Mutating an antibody Fv against a DUF38 protein from Caenorhabditis nigoni

A lysine on a loop just beyond a helix was the landmark of this site, offering a binder a charged tip, a long aliphatic stem and an accessible backbone. The target was a DUF38 domain-containing protein from Caenorhabditis nigoni, possibly just one domain of it. Nothing here was measured: the structures were predicted, and every effect on binding came from a model's assessment of the interface.

Target sequence: MTPPTLFHLAAKSLAQGIHKEKIPFDFKLDTKSSNAVVRELLELNTNNIKKLKTHKNQLSTLTELDLRKCQIDEEGVLNLKHFKLHSLEFGHLWLGTTTKFSK

Starting Fv: VH: EVQLVESGGGLVQPGGSLRLSCAASGFTYGNPDSHWVRQAPGKGLEWVASILSIFSVESYADSVKGRFTISADTSKNTAYLQMNSLRAEDTAVYYCARDLPYDESSDSYFDLGLFAYWGQGTLVTVSS VL: DIQMTQSPSSLSASVGDRVTITCRASQSIDTDLAWYQQKPGKAPKLLIYSASSLQSGVPSRFSGSRSGTDFTLTISSLQPEDFATYYCQQYYRLPVTFGQGTKVEIK

Modelled complex:
Amino acid sequence: MTPPTLFHLAAKSLAQGIHKEKIPFDFKLDTKSSNAVVRELLELNTNNIKKLKTHKNQLSTLTELDLRKCQIDEEGVLNLKHFKLHSLEFGHLWLGTTTKFSK
Amino acid sequence: EVQLVESGGGLVQPGGSLRLSCAASGFTYGNPDSHWVRQAPGKGLEWVASILSIFSVESYADSVKGRFTISADTSKNTAYLQMNSLRAEDTAVYYCARDLPYDESSDSYFDLGLFAYWGQGTLVTVSS
Amino acid sequence: DIQMTQSPSSLSASVGDRVTITCRASQSIDTDLAWYQQKPGKAPKLLIYSASSLQSGVPSRFSGSRSGTDFTLTISSLQPEDFATYYCQQYYRLPVTFGQGTKVEIK
């Protein structure tokens, strides 16, 4: 059990604001923020994976991605090429197995 | 006890500049998000600007875009509003405000735009 | 932008009266609606959030309710300290917006 940090709580709040479209997502995030915010977006709703395509410039620093609960098609995989990921996990439904890689 | 104290208001000529400050204390986890809300004499409340300081995300009302800049110094728990190219219609009491934190059980810290904490206000008068 | 239309602009009432103030949103804001009280020369004070939740320290004579995009603040028995201006505010989406205010005065 990990106690909450201000950064983690703020990342949850920002992800919620982006998910609900309360806050327009037109600003760049650093790597730590991109990884945290994307994690929280996918926890809110796995359809938020589509935001990686829409906001690839804002999330260009992303290095970690967990897709184990997401359904992703061939177009989705091609969109991941924009990112320099060093941790990527896939769910069973897309590849038939859960896989991981790291840089 | 949470306290917000604004400063920097005063009389300035049109086209002039002022810098407002909002010093904060008493937050358990810190509260990095800051807001400015103004009230023209005898009028209602108008949101001016917000900053999400952990992420350096700034938002502005259309009426002040390009003229006002919000910033924060997290080491001093202080937010700032730099007001340039001031106009008569900017005459108002300027309040700083902070969000009501979410319930701990929701695992979210901020309910953005829900102003639970307000300073006393500082008057800005833009007049020849 | 979401417009908040508050009604009435002012009202006169006596101590002990039941007072109702309404606020209509120009589009759905879910329950992201707050009510503030402001006395002359003072900052606004949060009374109600999430349409119906009472902020800590606020007397139970204050209540809020929602029907669709219509929101109501009710003071069940008006007290001398309740003569003030009341504002509704949506916090569903930036820019956050306020109603124009309702001034509650002594009759």

H: and L: mark heavy- and light-chain residues, numbered sequentially along each chain, and residues without a prefix belong to the target.

In the starting model, CDR-H2 covered a hydrophobic patch formed by Leu6, Phe7, Ala10, Ala11, Leu14 and Phe27. CDR-H3 and CDR-L3 converged on the landmark lysine, Lys22, and its neighbours. Each trial made one mutation in the working design, meaning the best design up to that point, and was compared with it.

1. H:Val57 to Ile made the modelled interaction stronger. In CDR-H2, the valine had rested against Phe27. Isoleucine kept that contact and also reached Leu14, although H:Pro32 lost touch with Leu6. The extra carbon probably filled more of the hydrophobic patch while preserving valine's branched shape. The mutation entered the working design.

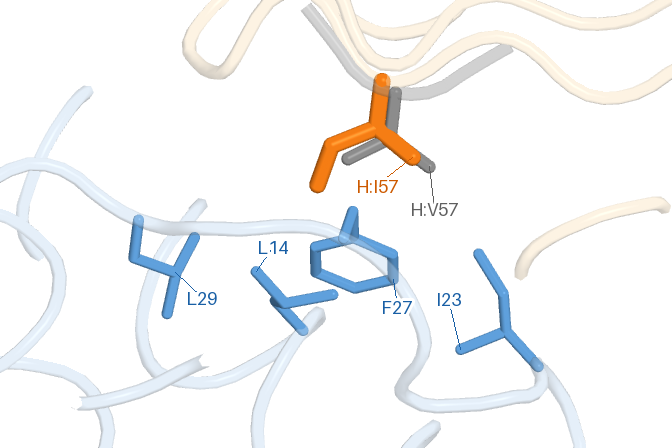
H:Val57 to Ile near Leu14, Ile23, Phe27 and Leu29, with the old side chain in gray, the new one in orange and target residues in blue. Here and below, any dashes link polar atoms that lie close in one sampled model; the discussion ignores those that don't recur across predictions.

2. H:Ile54 to Tyr ranked about the same. Both side chains lay against Leu6, Phe7 and Ala10 from CDR-H2. Around them, H:Tyr29 gained Pro4 and H:Pro32 gained Leu6 and Ala10, while H:Phe55 lost Phe7 and Ser33 and L:Arg93 came off Lys22. The ring seemed to fit, with gains and losses roughly cancelling. Isoleucine stayed.

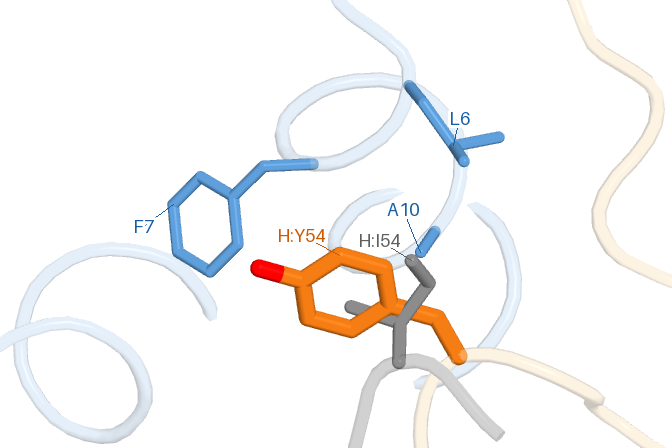
H:Ile54 to Tyr beside Leu6, Phe7 and Ala10.

3. With H:Phe110 changed to Tyr, the Fv was predicted to bind more weakly. This CDR-H3 phenylalanine had touched Leu6, Leu9 and Ser13 and made a backbone hydrogen bond to Ser13. Tyrosine held on to Ser13 but lost both leucines, despite new contacts from H:Pro32 to Leu6 and H:Tyr102 to Pro4. A polar hydroxyl may have been unwelcome on that greasy stretch of helix, and phenylalanine was retained.

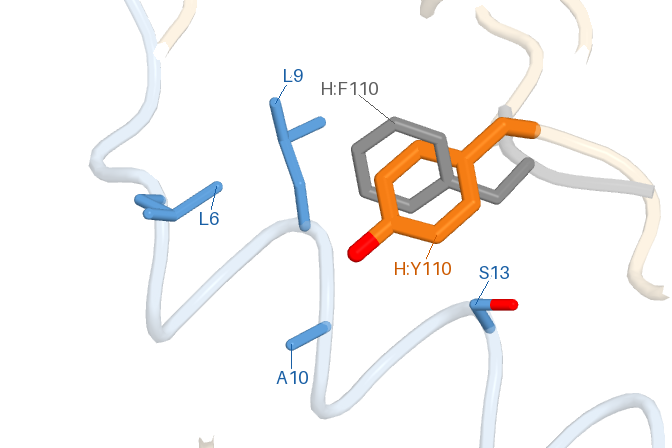
H:Phe110 to Tyr with Leu6, Leu9, Ala10 and Ser13.

4. H:Tyr109 to Phe ranked lower. The tyrosine, also in CDR-H3, had leaned on Lys12, whereas phenylalanine met Gln16 instead. Removing the hydroxyl apparently changed where the ring settled along the helix, though that swap of partners did not clearly explain the decline. The mutation was dropped.

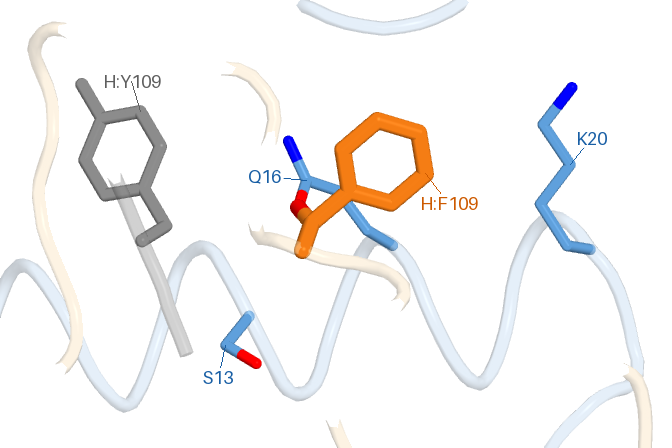
H:Tyr109 to Phe near Ser13, Gln16 and Lys20, with the old binder overlaid on the new pose.

5. H:Phe55 to Val made the modelled interaction far weaker. From CDR-H2, the ring had spanned Phe7, Ala10, Ala11, Leu14 and Ser33. With valine, the model could not place the Fv reliably, so there were no trustworthy new contacts to compare. Alanines leave room on a helix surface for a large side chain, and valine was probably too short to fill it. Phenylalanine stayed.

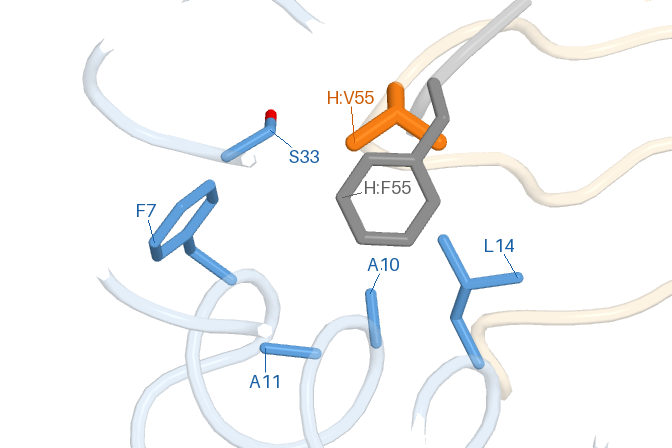
H:Phe55 to Val with Phe7, Ala10, Ala11, Leu14 and Ser33.

6. Changing L:Arg93 to Gln gave a design that ranked lower. The CDR-L3 arginine had hydrogen-bonded to the backbone of Glu21 and lain against Lys22. Glutamine preserved only the Lys22 contact. Being shorter and neutral, it probably could not match arginine's reach or its attraction to an acidic residue, so it was not kept.

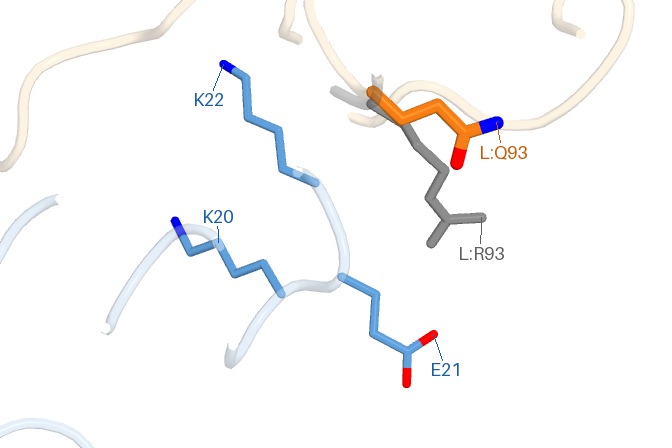
L:Arg93 to Gln beside Lys20, Glu21 and Lys22.

7. The H:Ile54 to Gly variant was predicted to bind much more weakly. Isoleucine had covered Leu6, Phe7 and Ala10, and without it the model found no dependable arrangement of the complex. Since tyrosine had been tolerated here, the position seemed to need nonpolar bulk more than one exact shape. Glycine may also have loosened CDR-H2. The working design was unchanged.

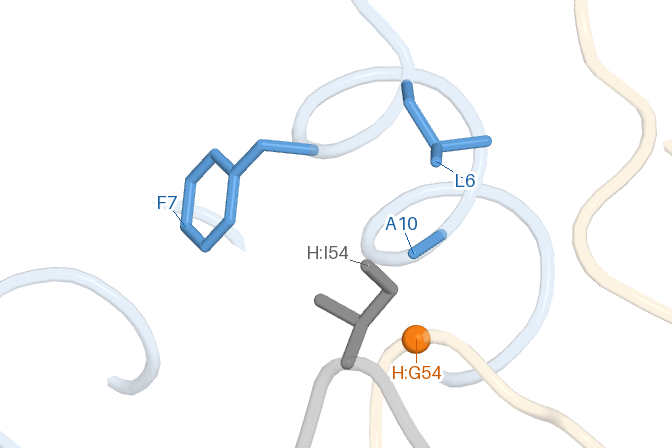
H:Ile54 to Gly with Leu6, Phe7 and Ala10.

8. L:Tyr91 to Phe weakened the modelled interaction. Both versions of this CDR-L3 residue made a backbone hydrogen bond to Lys22, and the only difference elsewhere was a gained contact between H:Pro32 and Leu6. The contacts did not account for the result, though the hydroxyl might have supported the Fv's own loops. Tyrosine remained.

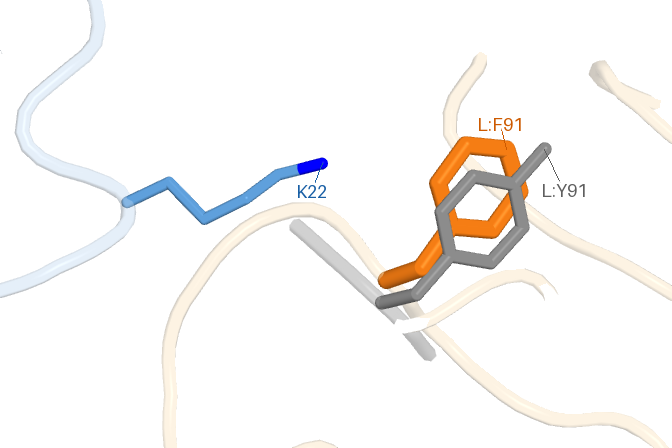
L:Tyr91 to Phe next to Lys22.

9. H:Leu112 to Val ranked lower. In the working design, this CDR-H3 leucine had only grazed Lys22 and Ile23. Valine made a backbone hydrogen bond to Lys22, and L:Arg93 gained one to the backbone of Lys20, so the visible changes offered no explanation. Branching close to the main chain may have suited the loop poorly. Leucine was kept.

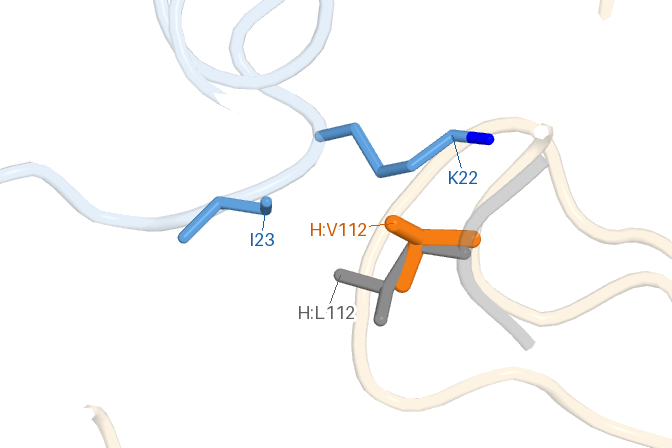
H:Leu112 to Val beside Lys22 and Ile23.

10. After H:Tyr102 was changed to Ser, the Fv was predicted to bind more weakly. The tyrosine had reached from CDR-H3 to Leu9, while serine made no consistent contact with the target. A small polar side chain presumably left that leucine less well covered, and the mutation was discarded.

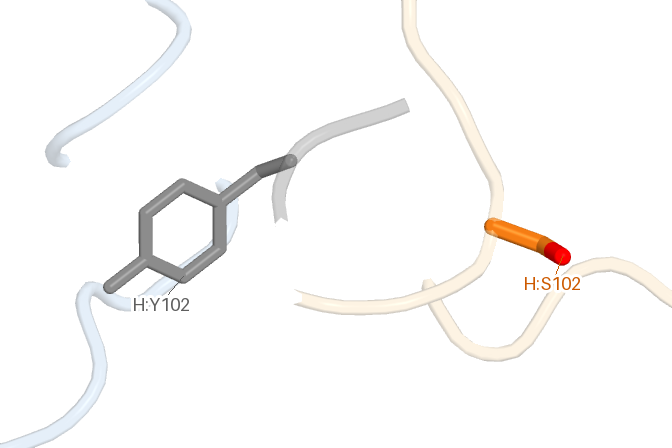
H:Tyr102 to Ser, with the old binder overlaid on the new pose and no target residue near enough to draw.

11. With H:Tyr109 changed to Ile, the modelled interaction got stronger. The tyrosine's contact with Lys12 gave way to a backbone hydrogen bond to Gln16. H:Ser108 also gained a backbone hydrogen bond to Gln16, H:Phe110 came against the same residue and H:Pro32 regained Leu6, while L:Tyr91 lost its bond to Lys22. Phenylalanine here had ranked lower, so removing the hydroxyl was not enough. More likely, the branched side chain helped CDR-H3 settle differently along the helix. Isoleucine was carried forward.

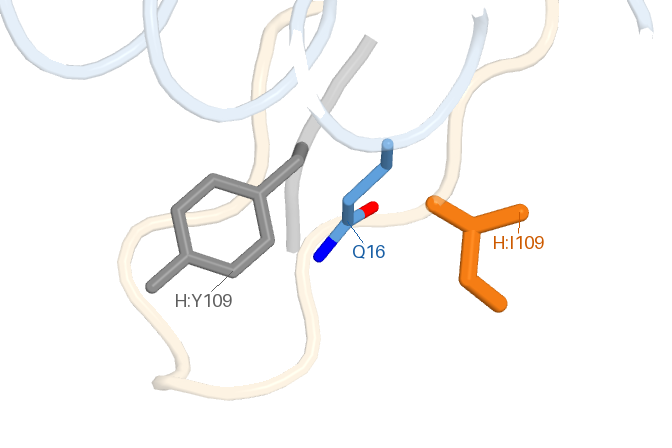
H:Tyr109 to Ile near Gln16, with the old binder overlaid on the new pose.

12. L:Val96 to Trp left the modelled interaction essentially unchanged. The CDR-L3 valine had no regular partner on the target, whereas tryptophan reached Lys22, and L:Tyr91 recovered its backbone hydrogen bond there. Meanwhile H:Ser108 lost its bond to Gln16, and H:Phe110 lost Gln16 and Gly17. The gain at the loop appeared to be offset on the helix, and valine stayed.

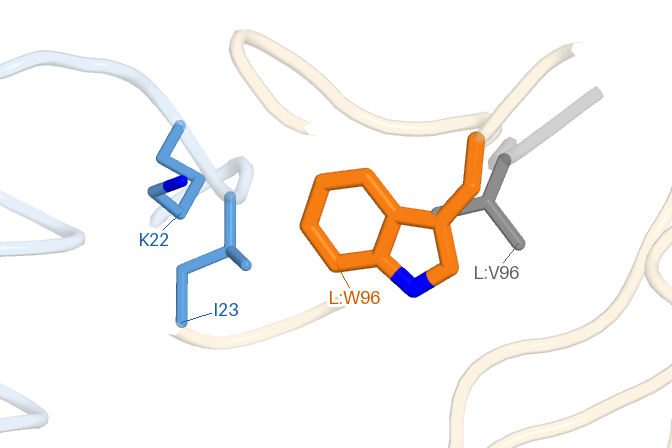
L:Val96 to Trp beside Lys22 and Ile23.

13. H:Glu104 to Tyr ranked about level with the working design. The CDR-H3 glutamate had just brushed Leu9, while tyrosine lay against both Pro4 and Leu9. H:Ile109 picked up Leu9 and Lys12, and H:Asp107 made a backbone hydrogen bond to Gln16, but H:Ser108 and H:Phe110 both lost Gln16. The loop seemed to redistribute its contacts without net benefit, so glutamate was retained.

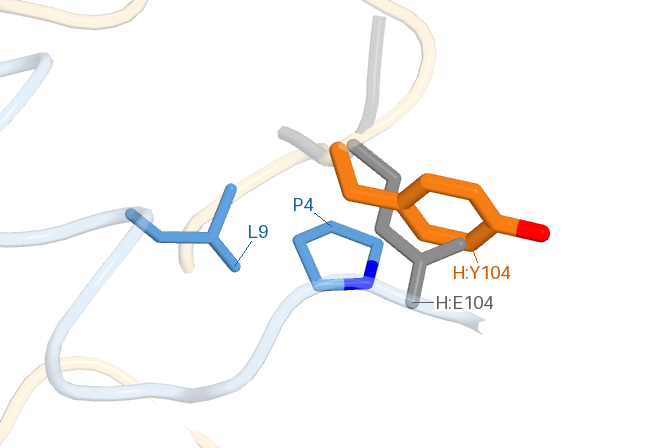
H:Glu104 to Tyr with Pro4 and Leu9.

14. The H:Gly113 to Phe variant was predicted to bind more tightly. This CDR-H3 glycine had made no lasting contact, and the new ring settled against Lys22 and Ile23. L:Tyr91 regained its backbone hydrogen bond to Lys22, and H:Phe110 traded Gly17 and Lys22 for Leu9 and Lys12, although H:Ser108 lost its bond to Gln16. The ring probably filled a gap beside the lysine's aliphatic stem and the isoleucine. It joined the working design.

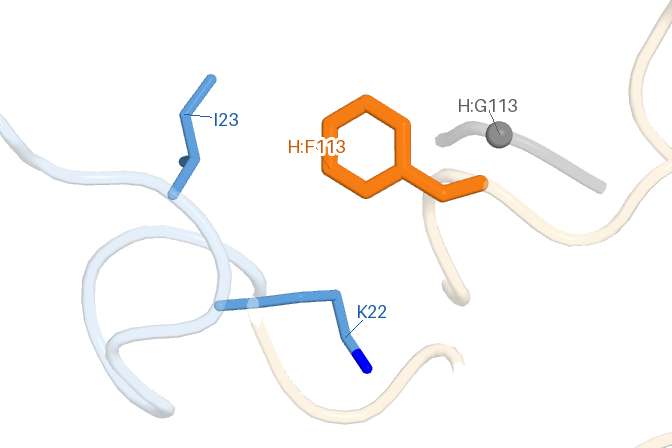
H:Gly113 to Phe beside Lys22 and Ile23.

15. H:Asp107 to Tyr made no appreciable difference to the ranking. In CDR-H3, the aspartate had skimmed Gln16. Tyrosine lay against His8, Leu9 and Lys12, with a backbone hydrogen bond to Lys12. H:Ile109 gained Leu9, Lys12 and Ser13, but H:Phe110 lost Leu9 and Lys12, and H:Pro32 lost Leu6. Much of the same helix surface apparently just changed hands, and aspartate stayed.

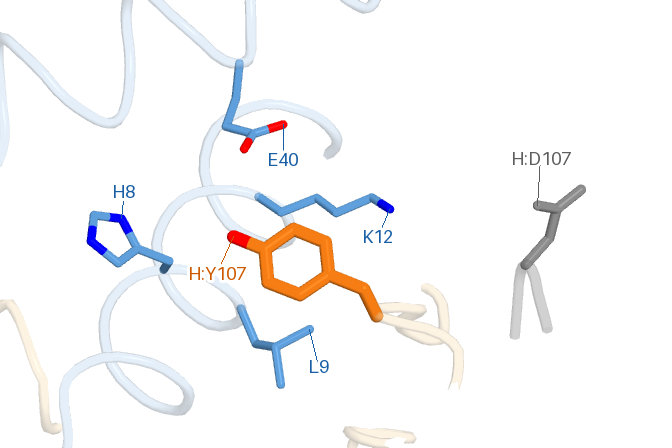
H:Asp107 to Tyr near His8, Leu9, Lys12 and Glu40, with the old binder overlaid on the new pose.

The best design overall was the one from trial 14, carrying H:Val57 to Ile, H:Tyr109 to Ile and H:Gly113 to Phe. It ranked far higher than the starting Fv, and its interface was predicted with confidence.

Final Fv: VH: EVQLVESGGGLVQPGGSLRLSCAASGFTYGNPDSHWVRQAPGKGLEWVASILSIFSIESYADSVKGRFTISADTSKNTAYLQMNSLRAEDTAVYYCARDLPYDESSDSIFDLFLFAYWGQGTLVTVSS VL: DIQMTQSPSSLSASVGDRVTITCRASQSIDTDLAWYQQKPGKAPKLLIYSASSLQSGVPSRFSGSRSGTDFTLTISSLQPEDFATYYCQQYYRLPVTFGQGTKVEIK

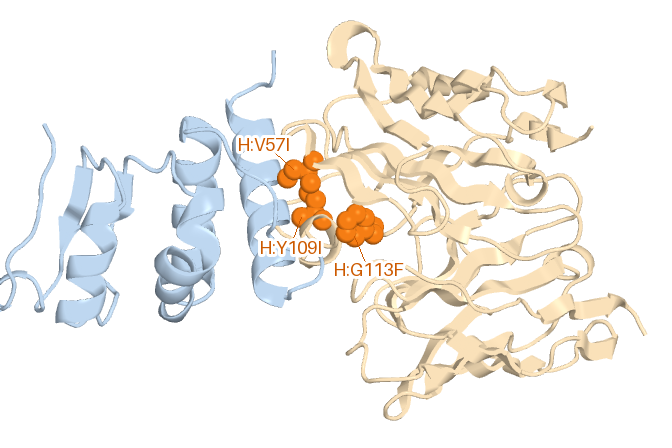
The whole final complex, with the target in pale blue, the binder in pale orange and side chains that differ from the start as orange spheres.

On the target's helix, the predictions favored substantial nonpolar side chains: isoleucine or tyrosine at H:54 over Leu6, Phe7 and Ala10, phenylalanine at H:55 across the alanines, and isoleucine at H:57 bridging Leu14 and Phe27. Around Leu9 they favored H:Tyr102 and H:Phe110, with isoleucine preferred to either ring tried at H:109.

At the target's loop, they favored H:Leu112 and H:Phe113 against Lys22, with the ring also covering Ile23, alongside backbone hydrogen bonds to Lys22 from L:Tyr91 and L:Leu94. Complementary charges completed the final model: L:Arg93 paired with Glu21, H:Asp111 with Lys20, and L:Asp32 with Lys20 and Lys22, though neither of those aspartates was mutated.

The changes to avoid, by these predictions, were above all stripping bulk from H:54 or H:55. Shrinking H:102 or H:112, replacing L:Arg93 with glutamine, adding a hydroxyl at H:110 and removing one at L:91 were also disfavored. Extra aromatic rings at H:104, H:107 and L:96 brought no predicted gain, as their new contacts came with losses elsewhere.